# Mutating a nanobody against UPF0102 protein HC341_14435

A leucine on a target helix, where the binder's CDR2 and CDR3 loops meet, marks this site on UPF0102 protein HC341_14435 from Gammaproteobacteria.

Target sequence: MTDSSRRERGRTQEERARRYLEGQGLHLRERNFLARGGELDLIMDHGDTLVFVEVRFRADARHGGALASIGRGKQQRIIRAALAYLQQRRLDRPCRFDVVALDDDNLEWIRDAFQAD

Starting nanobody: QVQLVESGGGLVQAGGSLRLACIASGRTSSIKTMAWFRQAPGKEREFVAAIVLSLDYTYYGESVKGRFTISRDNAKNTVYLQMNRLKPEDTAVYFCAATERVLLLLSRLENYAFWGQGTQVTVSS

The predicted pose of the binder on its target:
């Protein structure tokens, strides 16, 4: 599978996650924000709360990665990217980090999957 | 408890440089975020720079970006503010602040639990 095909598959999974979350009352603000040292997949509004959503496709779950669990290094990269986003957009709002884990047949939404502290 | 002591303030001509230090003492291993704020006479305290220690992430207020650098010396529990190309509008009392939390909202005064007494920086034209 080429890098272009892999990116296209990733966008499809992110779109599945976005559609599910919008059906749950969240609203997309921005996607695929890049910062030095990290990336944010989906950035959404849930009422007054700014939600940073990490979208994971299932090879990680099948190979011993917990669907709910993100390793400490990945958590730190996501937190760094969230910091950059908040400062760059001058946002002053409560934040939450969610995970959406997907495979071909299933979607699991883990609210407040990890905290900055 | 945590105590913060600033040093390095003084009088400098416009275009000059100063380096401020903030030395933390007490239960310093619990500190996760440190910042510099400043207050000019008659104005509200304003965010200058912050460092999230566990992530080695730095952030700057727009008016100082590119001129000021925040850094740390972990061995001495010290955070520095290197101030270059100083302007008269940088004249203020500079305060060191700290908290035991990893902060996402770095510029909010109320998020910092510990504060130093401040050090005066005066930039003459």
């Amino acid at each position: 599978m080429t890098d272009s095909s892999r990116r296209e598959r990733g966008r499809t999974q992110e779109e599945r996650a976005r559609r599910y979350l919008e059906g749950q009352g969240l609203h997309l603000r921005e996607r695929n924000f890049l910062a030095r040292g990290g990336e944010l997949d989906l950035i959404m509004d849930h009422g007054d709360t700014l939600v940073f959503v990490e979208v994971r496709f299932r090879a990680d779950a099948r190979h011993g990665g917990a669907l709910a669990s993100i390793g400490r290094g990945k958590q730190q990269r996501i937190i760094r990217a969230a910091l950059a986003y908040l400062q760059q957009r001058r946002l002053d709002r409560p934040c939450r980090f969610d995970v959406v884990a997907l495979d071909d047949d299933n979607l699991e939404w883990i609210r407040d999957a990890f905290q900055a502290d | 408890q945590v105590q913060l002591v600033e040093s390095g303030g003084g009088l400098v001509q416009a275009g000059g440089s100063l380096r401020l230090a903030c030395i933390a003492s007490g239960r310093t291993s619990s500190i996760k975020t440190m910042a510099w704020f400043r207050q000019a006479p008659g104005k509200e305290r304003e965010f200058v720079a912050a460092i999230v220690l566990s992530l080695d992430y730095t952030y700057y207020g727009e008016s100082v970006k590119g001129r000021f650098t925040i850094s740390r010396d972990n061995a001495k529990n010290t955070v520095y503010l290197q101030m270059n190309r100083l302007k008269p509008e940088d004249t203020a009392v500079y305060f060191c602040a700290a908290t035991e939390r990893v902060l996402l909202l770095l510029s909010r005064l109320e998020n910092y639990a510990f504060w130093g007494q401040g050090t005066q920086v005066t930039v003459s034209s």

Numbering is sequential along each chain and follows no antibody scheme. That leucine, target Leu83, forms a hydrophobic patch with Leu86, Cys95, Phe97 and Ala116, while Gln87, Asp92 and Asp117 offer polar contacts. All structures and outcomes here are computed, and none is confirmed by experiment. The starting nanobody is the first running best.

## Leucine 106 to lysine

Against the running best, leucine 106 to lysine likely loses heavily on predicted binding. Binder Leu106, in CDR3, rests against target Leu83, whereas the lysine candidate cannot be placed reliably. A charge is probably unwelcome on this nonpolar surface, and leucine stays.

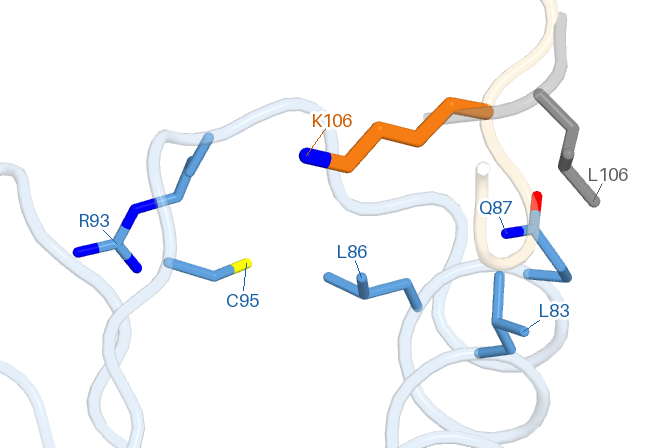
Leucine 106 (gray) to lysine (orange), overlaid on the earlier pose, with target Leu83, Leu86 and Gln87 in blue. Only one of the repeated predictions is pictured each time, with dashes for its possible hydrogen bonds; a bond that most other predictions lack is treated as absent in the text.

## Arginine 101 to tyrosine

The model suggests that arginine 101 to tyrosine leaves affinity far lower than before. Binder Arg101, in CDR3, only grazes target Asp117, yet with tyrosine the binding geometry becomes uncertain. So faint a contact does not explain the loss. Arginine stays.

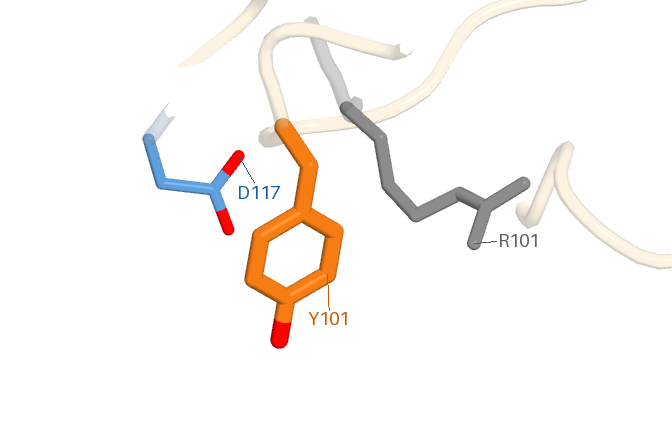
Arginine 101 to tyrosine, with target Asp117.

## Leucine 104 to isoleucine

Here leucine 104 to isoleucine is examined, and predicted binding is diminished. Both CDR3 side chains cover target Leu83, Leu86, Cys95, Phe97 and Ala116, but the isoleucine candidate lacks a backbone hydrogen bond to Gln87. Branching close to the backbone may shift the loop unfavorably. The mutation is dropped.

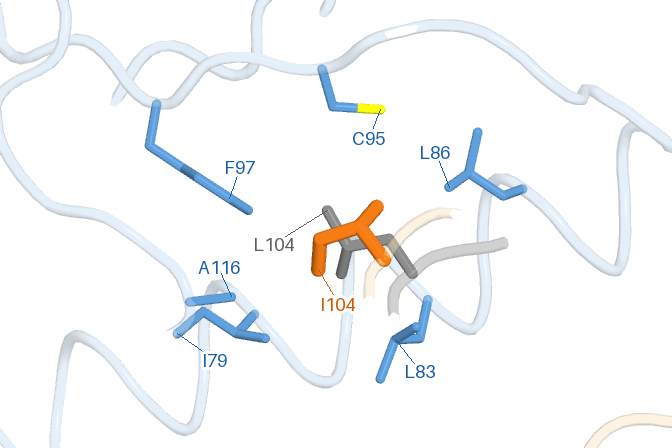
Leucine 104 to isoleucine, with target Leu83, Leu86, Cys95, Phe97 and Ala116.

## Leucine 55 to lysine

Leucine 55 to lysine is predicted to lose to the running best by a wide margin. Binder Leu55, in CDR2, lies against target Gln76, Ile79 and Arg80, with a backbone hydrogen bond to Arg80. Lysine yields no dependable placement, perhaps because its charge suits neither nonpolar Ile79 nor positive Arg80. Leucine stays.

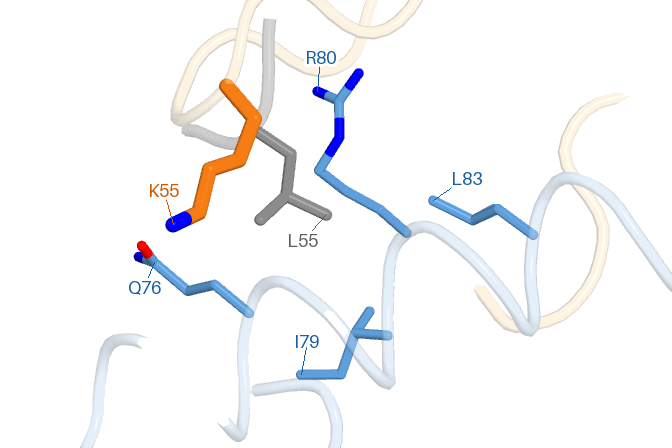
Leucine 55 to lysine, overlaid on the earlier pose, with target Gln76, Ile79 and Arg80.

## Leucine 103 to isoleucine

The model suggests that leucine 103 to isoleucine leaves affinity about where it was. Either CDR3 residue merely brushes target Leu83, so shape seems to matter little here in this arrangement of the loop. The running best is unchanged.

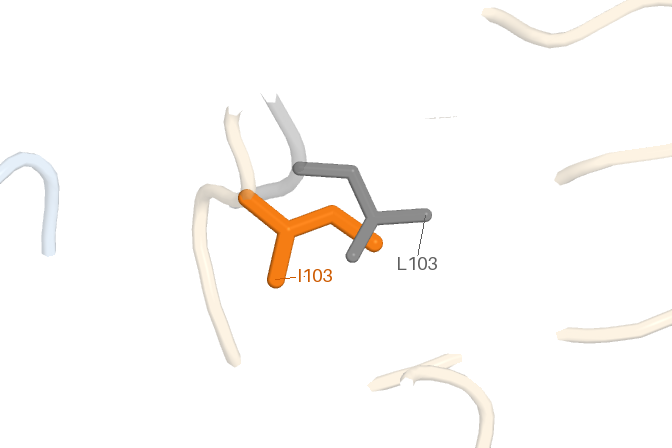
Leucine 103 to isoleucine, with no target residue near enough to draw.

## Leucine 55 to phenylalanine

With leucine 55 to phenylalanine, computed binding is diminished. Binder Phe55 keeps the contacts with target Gln76, Ile79 and Arg80, including the backbone hydrogen bond, and binder Val52 gains contact with target Leu83. These contacts do not account for the loss, though the ring may fit the helix less well. Leucine stays.

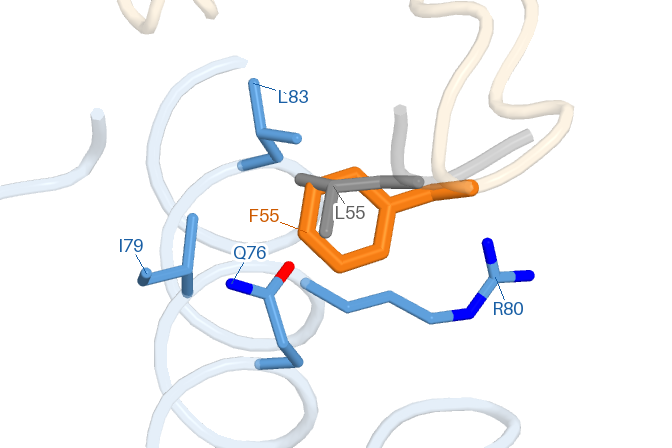
Leucine 55 to phenylalanine, with target Gln76, Ile79, Arg80 and Leu83.

## Tyrosine 59 to glutamine

Against the running best, tyrosine 59 to glutamine likely wins on predicted binding. Both CDR2 residues touch target Gln87. Nearby, binder Tyr57 gains hydrogen bonds to Gln87 and the backbone of target Leu83, while binder Leu104 loses its backbone bond to Gln87. The slimmer glutamine may let Tyr57 settle against the helix. This candidate becomes the running best.

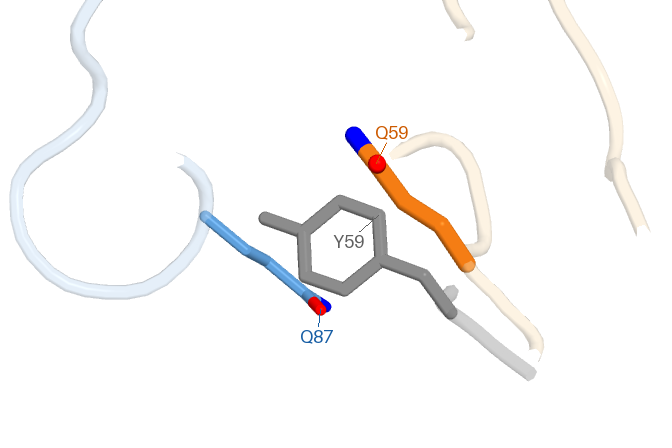
Tyrosine 59 to glutamine, with target Gln87.

## Arginine 108 to lysine

Modelled affinity stays about where it was after arginine 108 to lysine. This CDR3 position keeps its salt bridge with target Asp92 and now also presses against it, while binder Leu105 picks up target Leu86. Either positive side chain appears to serve, and the mutation is not carried forward.

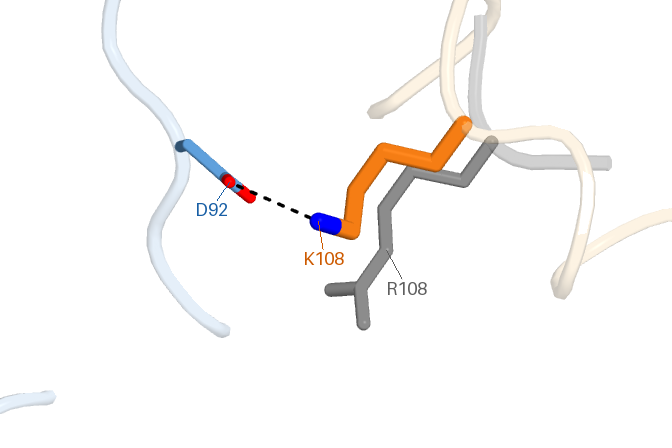
Arginine 108 to lysine, with target Asp92.

## Leucine 105 to methionine

Here leucine 105 to methionine is examined, and predicted binding is essentially unaffected. Binder Leu105, in CDR3, touches target Asp92, and methionine also reaches Leu86 and Arg93. The added contact may be offset by the cost of ordering a flexible side chain. Leucine stays.

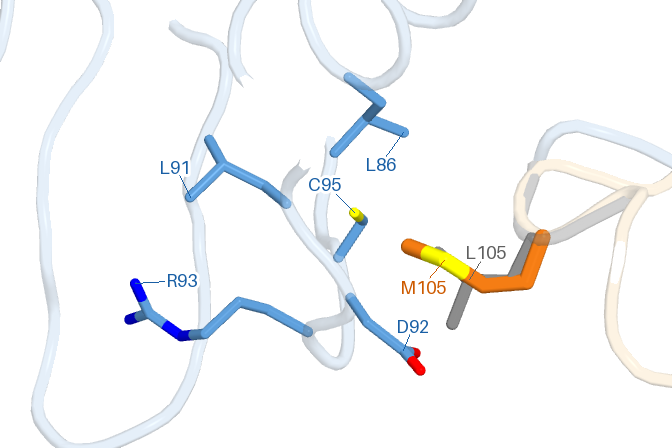
Leucine 105 to methionine, with target Leu86, Asp92 and Arg93.

## Arginine 101 to glutamate

Arginine 101 to glutamate is expected to lose on binding. In the running best, binder Arg101 now forms a salt bridge with target Asp117, which glutamate hardly reaches. The reversal probably trades attraction for repulsion. Together with the tyrosine result, this suggests that positive charge matters here, and arginine stays.

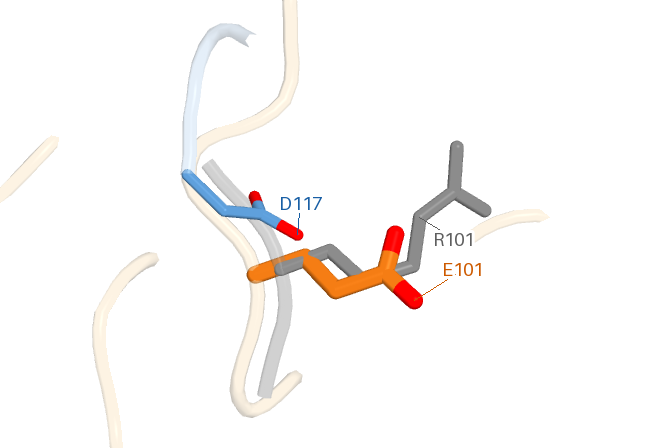
Arginine 101 to glutamate, with target Asp117.

## Valine 52 to methionine

The model suggests that valine 52 to methionine leaves affinity far lower than before. Binder Val52, in CDR2, only skims target Leu83, and the methionine candidate has no trustworthy bound arrangement. There may be little room for a longer side chain. Valine stays.

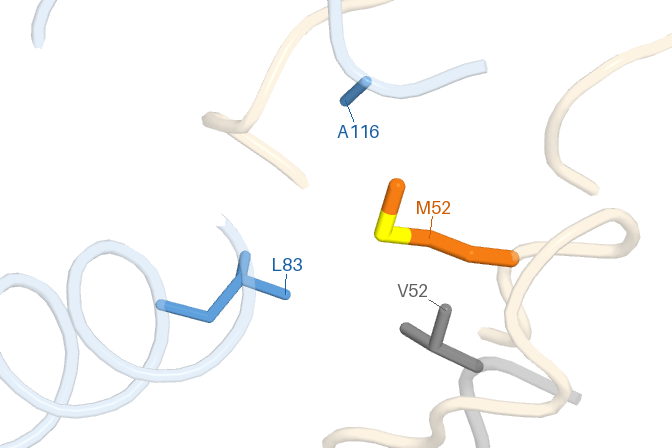
Valine 52 to methionine, with target Leu83 and Ala116.

## Leucine 104 to glycine

With leucine 104 to glycine, computed binding is enhanced. Binder Leu104 covers target Leu83, Cys95, Phe97 and Ala116; glycine gives up that packing but restores the backbone hydrogen bond to Gln87. The patch stays covered because binder Leu103 takes it over.

Elsewhere, binder Val52 gains contact with target Leu83, and binder Arg101 forms a salt bridge with target Asp92. Binder Tyr57 loses its hydrogen bonds, and binder Leu106 leaves Leu83 and lies against Gln87. Glycine's flexibility probably lets CDR3 rearrange in a way that leucine and isoleucine hinder. This candidate, which also carries Gln59, becomes the running best.

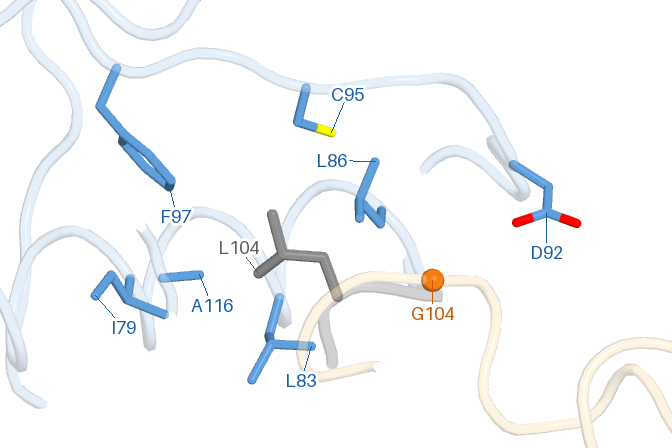
Leucine 104 to glycine, with target Leu83, Leu86, Asp92, Cys95, Phe97 and Ala116.

## Leucine 106 to glutamine

Against the running best, leucine 106 to glutamine likely loses heavily on predicted binding. Binder Leu106 meets target Gln87 through packing and a backbone hydrogen bond, while glutamine makes no lasting contact. Binder Val52 and Leu103 lose target Leu83, although binder Val102 gains it, and binder Tyr57 loses target Ala84. Since lysine also fares badly, a nonpolar residue here may brace the loop. Leucine stays.

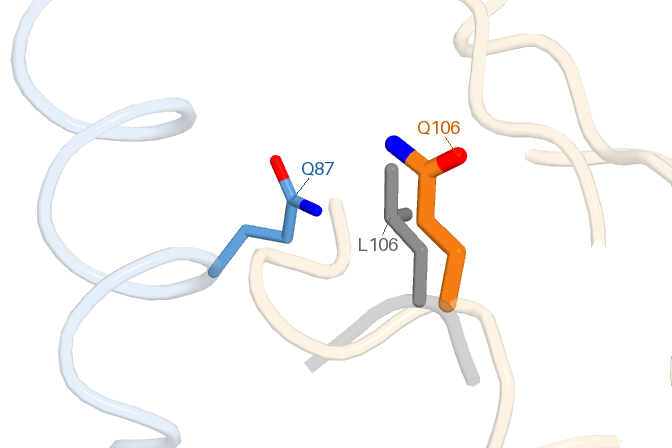
Leucine 106 to glutamine, with target Gln87.

## Valine 52 to methionine, alongside Gly104

In the binder carrying Gly104, valine 52 to methionine leaves modelled affinity far lower than before. Methionine touches target Leu83 as valine does, but binder Leu55 loses its backbone hydrogen bond to target Arg80. Extra bulk may displace CDR2, which would fit both methionine results. Valine stays.

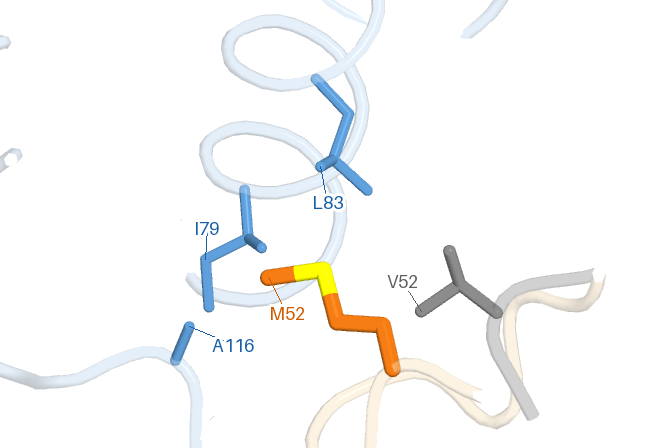
Valine 52 to methionine, with target Ile79, Leu83 and Ala116.

## Leucine 103 to valine

Here leucine 103 to valine is examined, and predicted binding is diminished. Binder Leu103 spans target Leu83, Leu86, Cys95, Phe97 and Ala116. Valine loses Leu83 and Leu86, apparently being too short to reach the helix. The earlier tolerance of isoleucine comes from a loop in which this position lies outside the patch. Leucine stays.

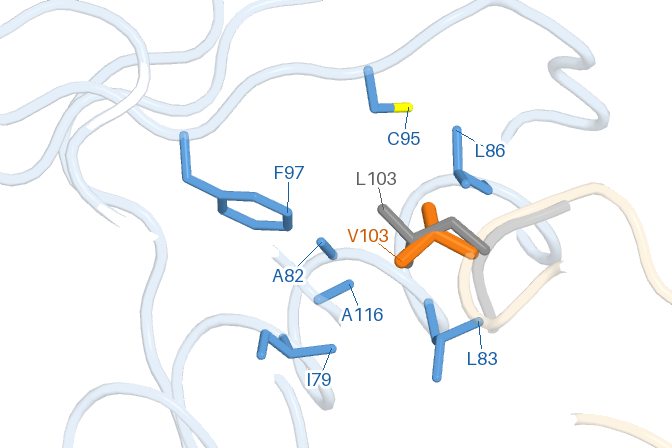
Leucine 103 to valine, with target Leu83, Leu86, Cys95, Phe97 and Ala116.

## The resulting design and what the target wants

The best design overall combines tyrosine 59 to glutamine with leucine 104 to glycine. It has a confidently modelled interface and is predicted to bind far better than the start.

Final nanobody: QVQLVESGGGLVQAGGSLRLACIASGRTSSIKTMAWFRQAPGKEREFVAAIVLSLDYTQYGESVKGRFTISRDNAKNTVYLQMNRLKPEDTAVYFCAATERVLGLLSRLENYAFWGQGTQVTVSS

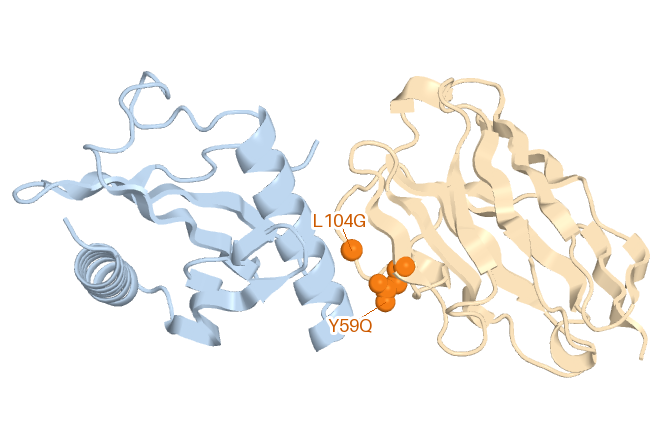
The final complex, with the target pale blue, the binder pale orange and mutated positions 59 and 104 as orange spheres.

The predictions favor a leucine spanning the target's hydrophobic patch from Leu83 to Phe97. Binder Leu103 supplies it when followed by flexible Gly104, with nonpolar Leu106 against target Gln87. In CDR2, they favor Leu55 against target Ile79 and Arg80, compact Val52 beside target Leu83, and glutamine over tyrosine at position 59. Near the target's aspartates they favor positive charge, with arginine at binder position 101 and arginine or, as tested before the loop rearranges, lysine at 108.

They disfavor lysine or phenylalanine at binder position 55, lysine or glutamine at 106, methionine at 52, tyrosine or glutamate at 101, isoleucine at 104, and valine at 103 once it covers the patch. Added contacts alone, as with methionine at 105, need not improve predicted binding.